# Design review: an antibody Fv against a DUF4298 domain-containing protein

The target is a DUF4298 domain-containing protein from Pasteurellaceae.

Target sequence: MLSKARLEQITKMEDILNETNDFLAEAEAFLEKWQAFLPKMETLERYYFDGDWREDYAAYEQGEIPPDLPCGVLGEDPVFNASVMQRELAVQWLKLISRILDNNK

Starting Fv, numbered sequentially along each chain: VH: EVQLVQSGAEVKKPGASVKVSCKASGYTFTDHPMHWVRQAPGQGLEWIGGINLIHDIIKYRQKFQGRVTMTADTSTSTVYMELSSLRSEDTAVYYCARRTLFRVTGYYTQAIGVWGQGTLVTVSS VL: DVQVTQSPSSLSASVGDRVTITCRSSQSAKDYYGNDQLSWYLHKPGKAPQLLIYEASNRASGVPDRFSGSGSGTDFTLTISSLQPEDFATYYCMQRRDTRATFGQGTKVEIK

Predicted starting complex, target first:
């Protein structure tokens, strides 16, 4: 018969395992969502960096965009900021991945 | 470690032009617009114009339109401001300036917080 | 061009006084994110301007608690709750709109 202290430790580890499984399921789902989102981010970046954004910006400045059309995407920074934020998050993920894969037991 | 280092003081006659340089270091040069701001003796701060290098967007205050030209050299990370048809009232300290980086969420604020050391331009007969 | 007007143009005050400076813009300072791109600066002769407040109400690093900003849209206020000797200077608000920036005309705070 195991001691009360060992049984309590088993219960605590079972609880942590359950939390771990729930967390990992959420992490997997988010990874899949980010992977699926990448084509949209690439479309937005192509528009801004390599596409028609500059011409649409000029039209906006000249009052050629209907005033009731949401056009925050034609601000100088919003798409640039999203692109930078994705890169900064990617750097944070690389650091986290390095920590997870590090053999520092 | 962001630094903006400007060219030295200039003395010019009325009607001449002046070209002030601003060399940037310590950041990705094209990520942040560069601004030029001046202060004449006894006067307030005055924005002259700015350049955003991502799309070559250049804006001038209307007062300076036609007299000011801003250019950049990405290979040397340097912005230039040239002011032509100088008058005595153009005597001022000219600053290049960049937005500061205050972010909790990864977005840049638009507040200006990085300044060059200033360049005195004196216009006298 | 955006026009930015400060009030008052100058004021006289004593150490310990509460000082209030207002800033009004001809166009909303709101950006895409809904943030007010209105900032406040302290300026003393011979020095570059010092950022005090960004995005209407956030103190820049190292700025004392006596400085606070409030307001939204087109109307903004800088408050100095208890004026100190080092606070006698000229204060500017500045609005950014993309690459454009516009300074107010300044408010000179002088010792009484």

All structures and binding outcomes described here are computed predictions, and none has been measured.

## 1. VH I54A

VH I54A, in CDR-H2, is predicted to bind more weakly than the starting design, which remains the reference. Isoleucine lies against target Y48, F49 and F80, whereas alanine reaches only F80. Nearby contacts also rearrange: VH D31 gains a salt bridge to target R87, and VH N52 moves its hydrogen bond from target E76 to D77. The likely cost is that a methyl group covers too little of this aromatic patch.

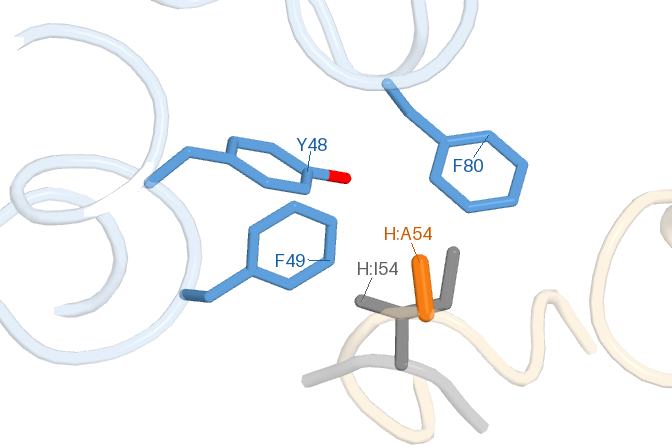
VH I54A with target Y48, F49 and F80, showing the old side chain in gray, the new one in orange and target residues in blue. Only one of the repeated predictions is pictured each time, with dashes for its possible hydrogen bonds; the discussion ignores those that don't recur across predictions.

## 2. VH N52R

VH N52R, also in CDR-H2, gives a predicted gain. Asparagine hydrogen-bonds to target E76. Arginine rests against E76, hydrogen-bonds to its backbone and to target Y48, and forms a salt bridge with target D77, although VH Y108 loses contact with target F80. A long, positive side chain plausibly suits this acidic patch, at least in this sequence background. The mutant becomes the reference.

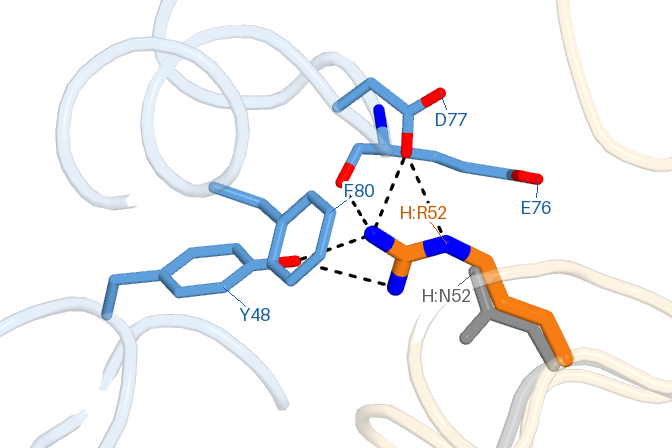
VH N52R with target Y48, E76, D77 and F80.

## 3. VH D31I and VH I57Y

Combining VH D31I in CDR-H1 with VH I57Y in CDR-H2 ranks far lower, and neither is kept. In the reference, VH D31 touches target F80, while VH I57 fits against target W53, Y57 and E76. The mutant cannot be placed reliably on the target, so its contacts are unknown. Tyrosine may be too bulky for the space that isoleucine fills, but either substitution could be responsible.

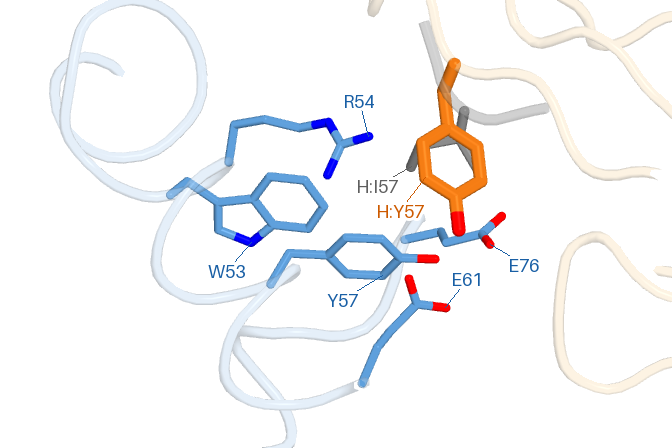
VH I57Y, with the mutant laid onto the reference pose, beside target W53, R54, Y57, E61 and E76.

## 4. VH H32L and VH Y107R

With VH H32L in CDR-H1 and VH Y107R in CDR-H3, the Fv is predicted to bind more tightly. VH H32 has no stable contact with the target, whereas leucine lies against target F80, a natural partner for a nonpolar side chain. At VH 107, tyrosine rests on target N81 and arginine only grazes target M85.

Target N81 now hydrogen-bonds to VH Q110 and the backbone of VH Y108. VH Q110 trades its hydrogen bond to target D77 for packing, VH I54 leaves target Y48, and VH R103 loses its salt bridge to target E88. The gain could come from covering F80, from the new bonds to N81, or both. The two substitutions enter the reference together.

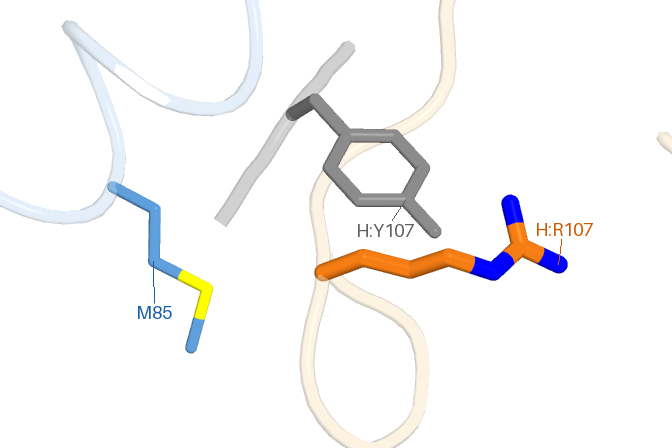
VH Y107R, with the previous binder laid onto the new pose, beside target M85.

## 5. VH V104L

VH V104L, in CDR-H3, brings a large predicted loss and is dropped. Neither valine nor leucine makes lasting contact with the target. Elsewhere, the VH Y108 backbone loses its bond to target N81, VH Q110 comes off target D77, and VL Y33 exchanges packing on target G72 for a hydrogen bond to N81. The larger side chain may act indirectly by reshaping the loop.

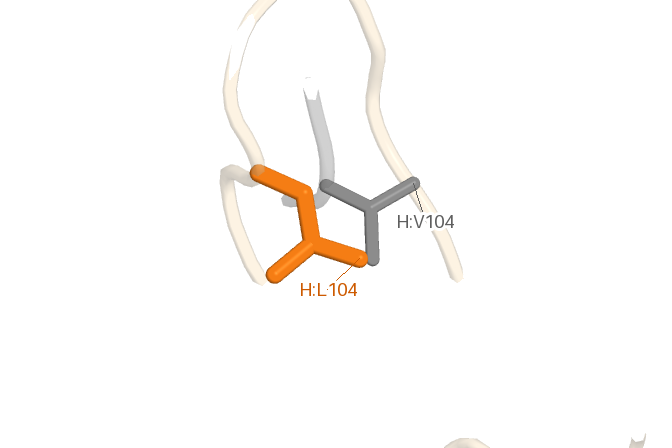
VH V104L, with no target residue near enough to draw.

## 6. VH R99L and VH T105P

The CDR-H3 pair VH R99L and VH T105P ranks about level with the reference, which stands. Leucine gives up the salt bridges from VH R99 to target E76 and D77, and VH R52 loses its bond to the E76 backbone. VH 105 has no consistent target contact as either threonine or proline. The salt bridges may add little, or proline may offset their loss.

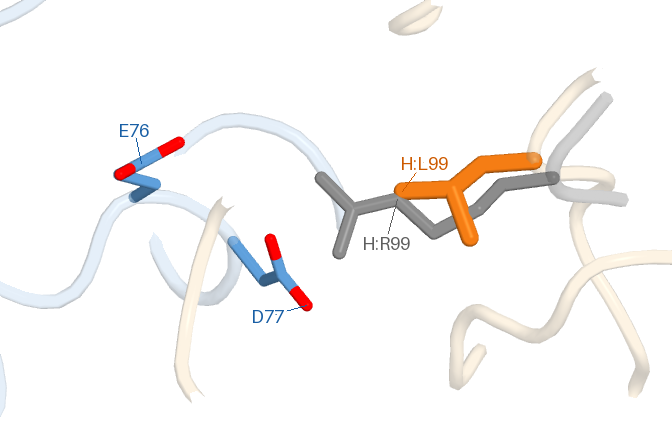
VH R99L with target E76 and D77.

## 7. VH R52Q and VH H55D

Together, VH R52Q and VH H55D in CDR-H2 are predicted to impair binding severely, and both are discarded. In the reference, VH R52 bonds to target Y48 and E76, with its salt bridge now directed to E76. VH H55 nestles against target Y48, W53 and R54, hydrogen-bonding to the Y48 backbone and, through its own backbone, to R54.

No dependable bound structure emerges for the mutant. Removing a positive charge and adding a negative one near an acidic patch could be costly, as could losing the histidine ring, but these effects cannot be separated.

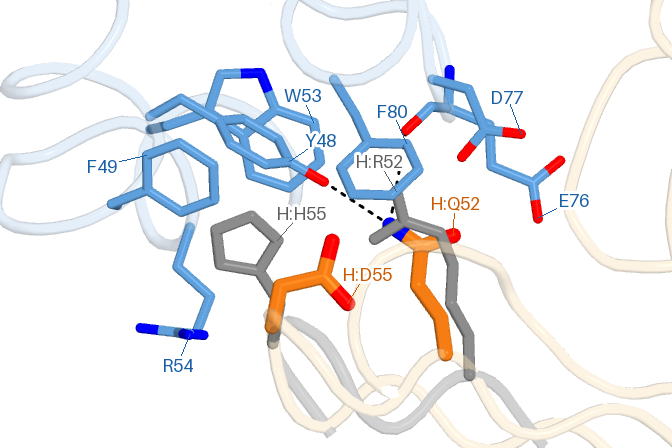
VH H55D and VH R52Q with target Y48, F49, W53, R54, E76, D77 and F80.

## 8. VH R99L

VH R99L alone leaves predicted binding essentially unchanged and is not adopted. The salt bridges to target E76 and D77 disappear again, as does the bond from VH R52 to the E76 backbone. Proline at VH 105 is therefore not needed to compensate. The attraction of these charges may roughly cancel the cost of removing them from water.

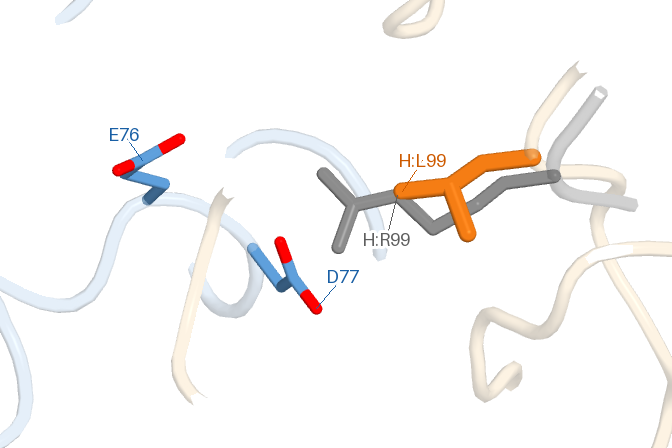
VH R99L beside target E76 and D77.

## 9. VH R99L and VL D36N

Pairing VH R99L with VL D36N, in CDR-L1, gives neither a predicted gain nor a loss. The same contacts vanish as with VH R99L alone, and VL 36 does not steadily engage the target in either form. Neutralizing this aspartate offers no evident benefit here, so the reference is retained.

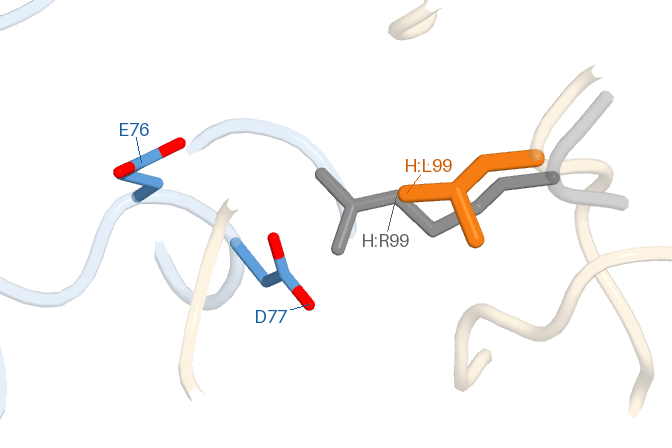
VH R99L next to target E76 and D77.

## 10. VH M34I and VH T100S

The mutant carrying VH M34I in CDR-H1 and VH T100S in CDR-H3 is far inferior by the score and is set aside. Neither position holds a target contact before or after. However, VH L101 leaves target V84, VH Q110 no longer lies against target D77, and the VH Y108 backbone loses its bond to target N81. New contacts, including those from VH R103 and VH Y108 to target E88, apparently do not compensate. The pair may alter how CDR-H3 is supported.

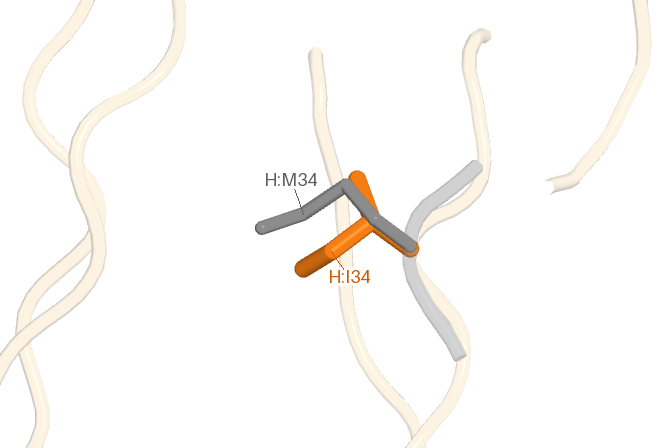
VH M34I, with no target residue within drawing range.

## 11. VH L101D and VL Y33R

VH L101D in CDR-H3 with VL Y33R in CDR-L1 is predicted to bind much more weakly, so the reference holds. VH L101 covers target F80 and V84, while VL Y33 lies on target G72 and P78 and hydrogen-bonds to the backbone of target G72 and V73. Neither replacement keeps a stable contact. The Fv shifts, and VH L32 also comes off F80. Charged groups probably suit these largely nonpolar surfaces poorly, though each substitution's share is unknown.

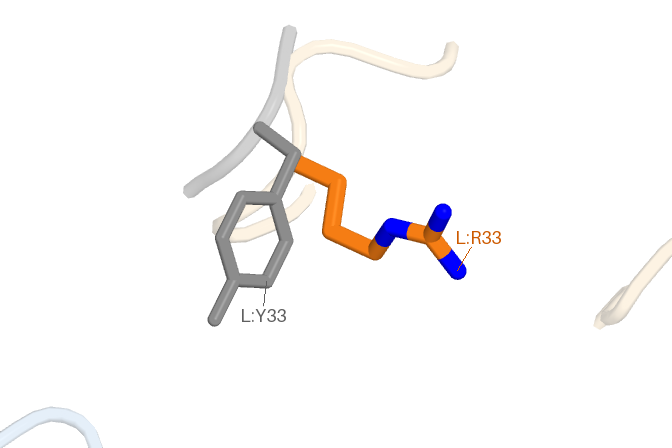
VL Y33R, with the reference binder laid onto the new pose and no target residue close enough to draw.

## 12. VH M34I

On its own, VH M34I ranks lower and is not kept. Neither side chain engages the target steadily and the interface is unchanged, so the contacts do not explain the result. The loss is smaller than in mutant 10, suggesting that VH T100S adds to the cost there.

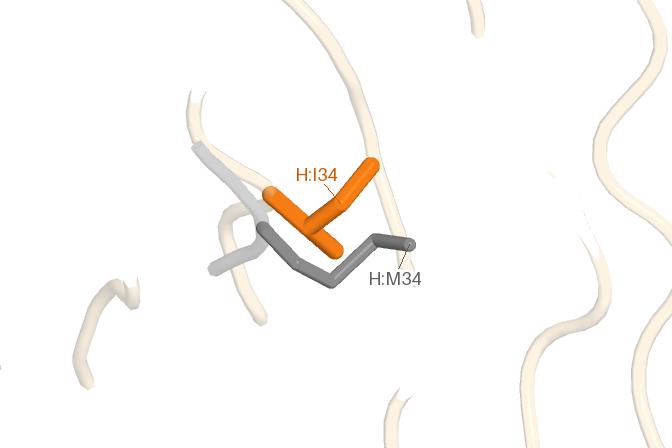
VH M34I, with no target residue close enough to show.

## 13. VH R99K and VH L101W

A predicted loss follows from VH R99K with VH L101W, both in CDR-H3, and neither is carried forward. Lysine keeps the salt bridge to target D77 but not to E76. Tryptophan contacts target F80 and V84 as leucine does, while VH Y108 loses its packing against target N81. Since VH 99 tolerates leucine, the bulk of tryptophan is the likelier cause, although it is not tested alone.

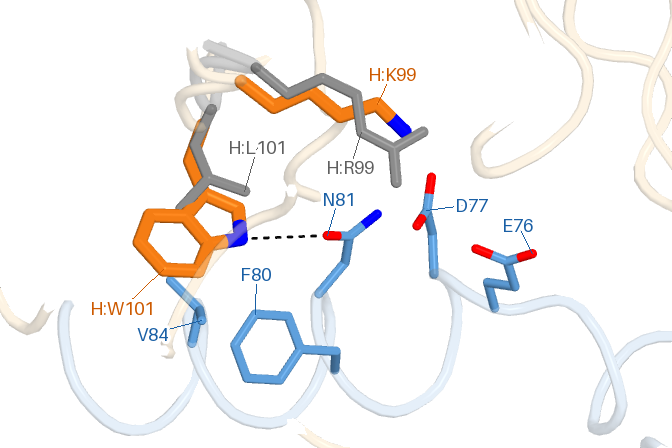
VH L101W and VH R99K with target E76, D77, F80, N81 and V84.

## 14. VH M34I and VH R52N

VH M34I combined with the reversion VH R52N ranks about the same as the reference, which stays in place. Asparagine replaces the arginine's network at target Y48 and E76 with hydrogen bonding to E76 alone, and VH 34 still has no stable target contact. Mutants 2 and 12 would suggest a loss, and the contacts do not account for its absence. The effects at these positions may depend on the surrounding sequence.

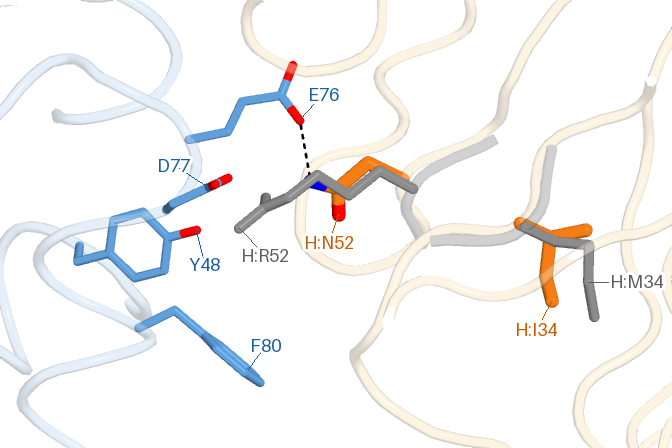
VH R52N and VH M34I with target Y48, E76, D77 and F80.

## Final design and what the predictions favor

The best design is mutant 4, carrying VH H32L, VH N52R and VH Y107R. It ranks far higher than the start, and its interface is predicted with moderate confidence.

Final sequence: VH: EVQLVQSGAEVKKPGASVKVSCKASGYTFTDLPMHWVRQAPGQGLEWIGGIRLIHDIIKYRQKFQGRVTMTADTSTSTVYMELSSLRSEDTAVYYCARRTLFRVTGRYTQAIGVWGQGTLVTVSS VL: DVQVTQSPSSLSASVGDRVTITCRSSQSAKDYYGNDQLSWYLHKPGKAPQLLIYEASNRASGVPDRFSGSGSGTDFTLTISSLQPEDFATYYCMQRRDTRATFGQGTKVEIK

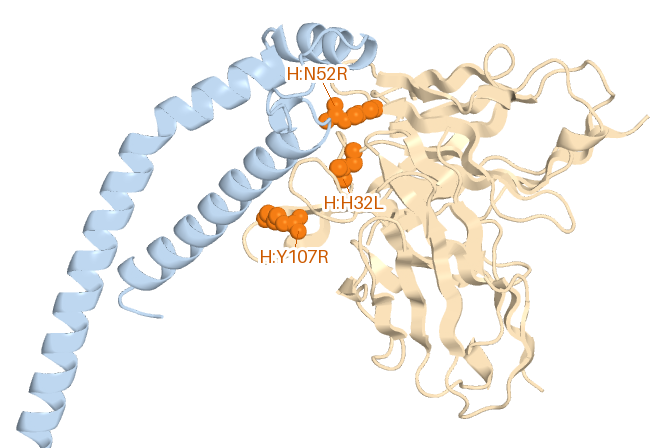
The final complex, with the target in pale blue, the binder in pale orange and side chains that differ from the start as orange spheres.

The predictions favor medium-sized nonpolar side chains around target F80 and V84, as supplied by VH L32, I54 and L101. They also favor keeping VH H55 and I57 against target W53 and R54, and an aromatic, hydrogen-bonding VL Y33 at target G72 and P78.

At the acidic target pair E76 and D77, they favor a hydrogen-bond donor at VH 52. Arginine outranks asparagine in the starting background, though its advantage may not be general, and the charge at VH 99 is dispensable. Beside this patch, they favor a CDR-H3 shape that holds VH Y108 and Q110 against target N81.

The predictions argue against shrinking VH 54 and, on evidence from paired substitutions only, against acidic residues at VH 55 or 101 and large rings at VH 57 or 101. Positions without target contacts also need care, since even the conservative VH V104L and VH M34I each impair predicted binding when made alone.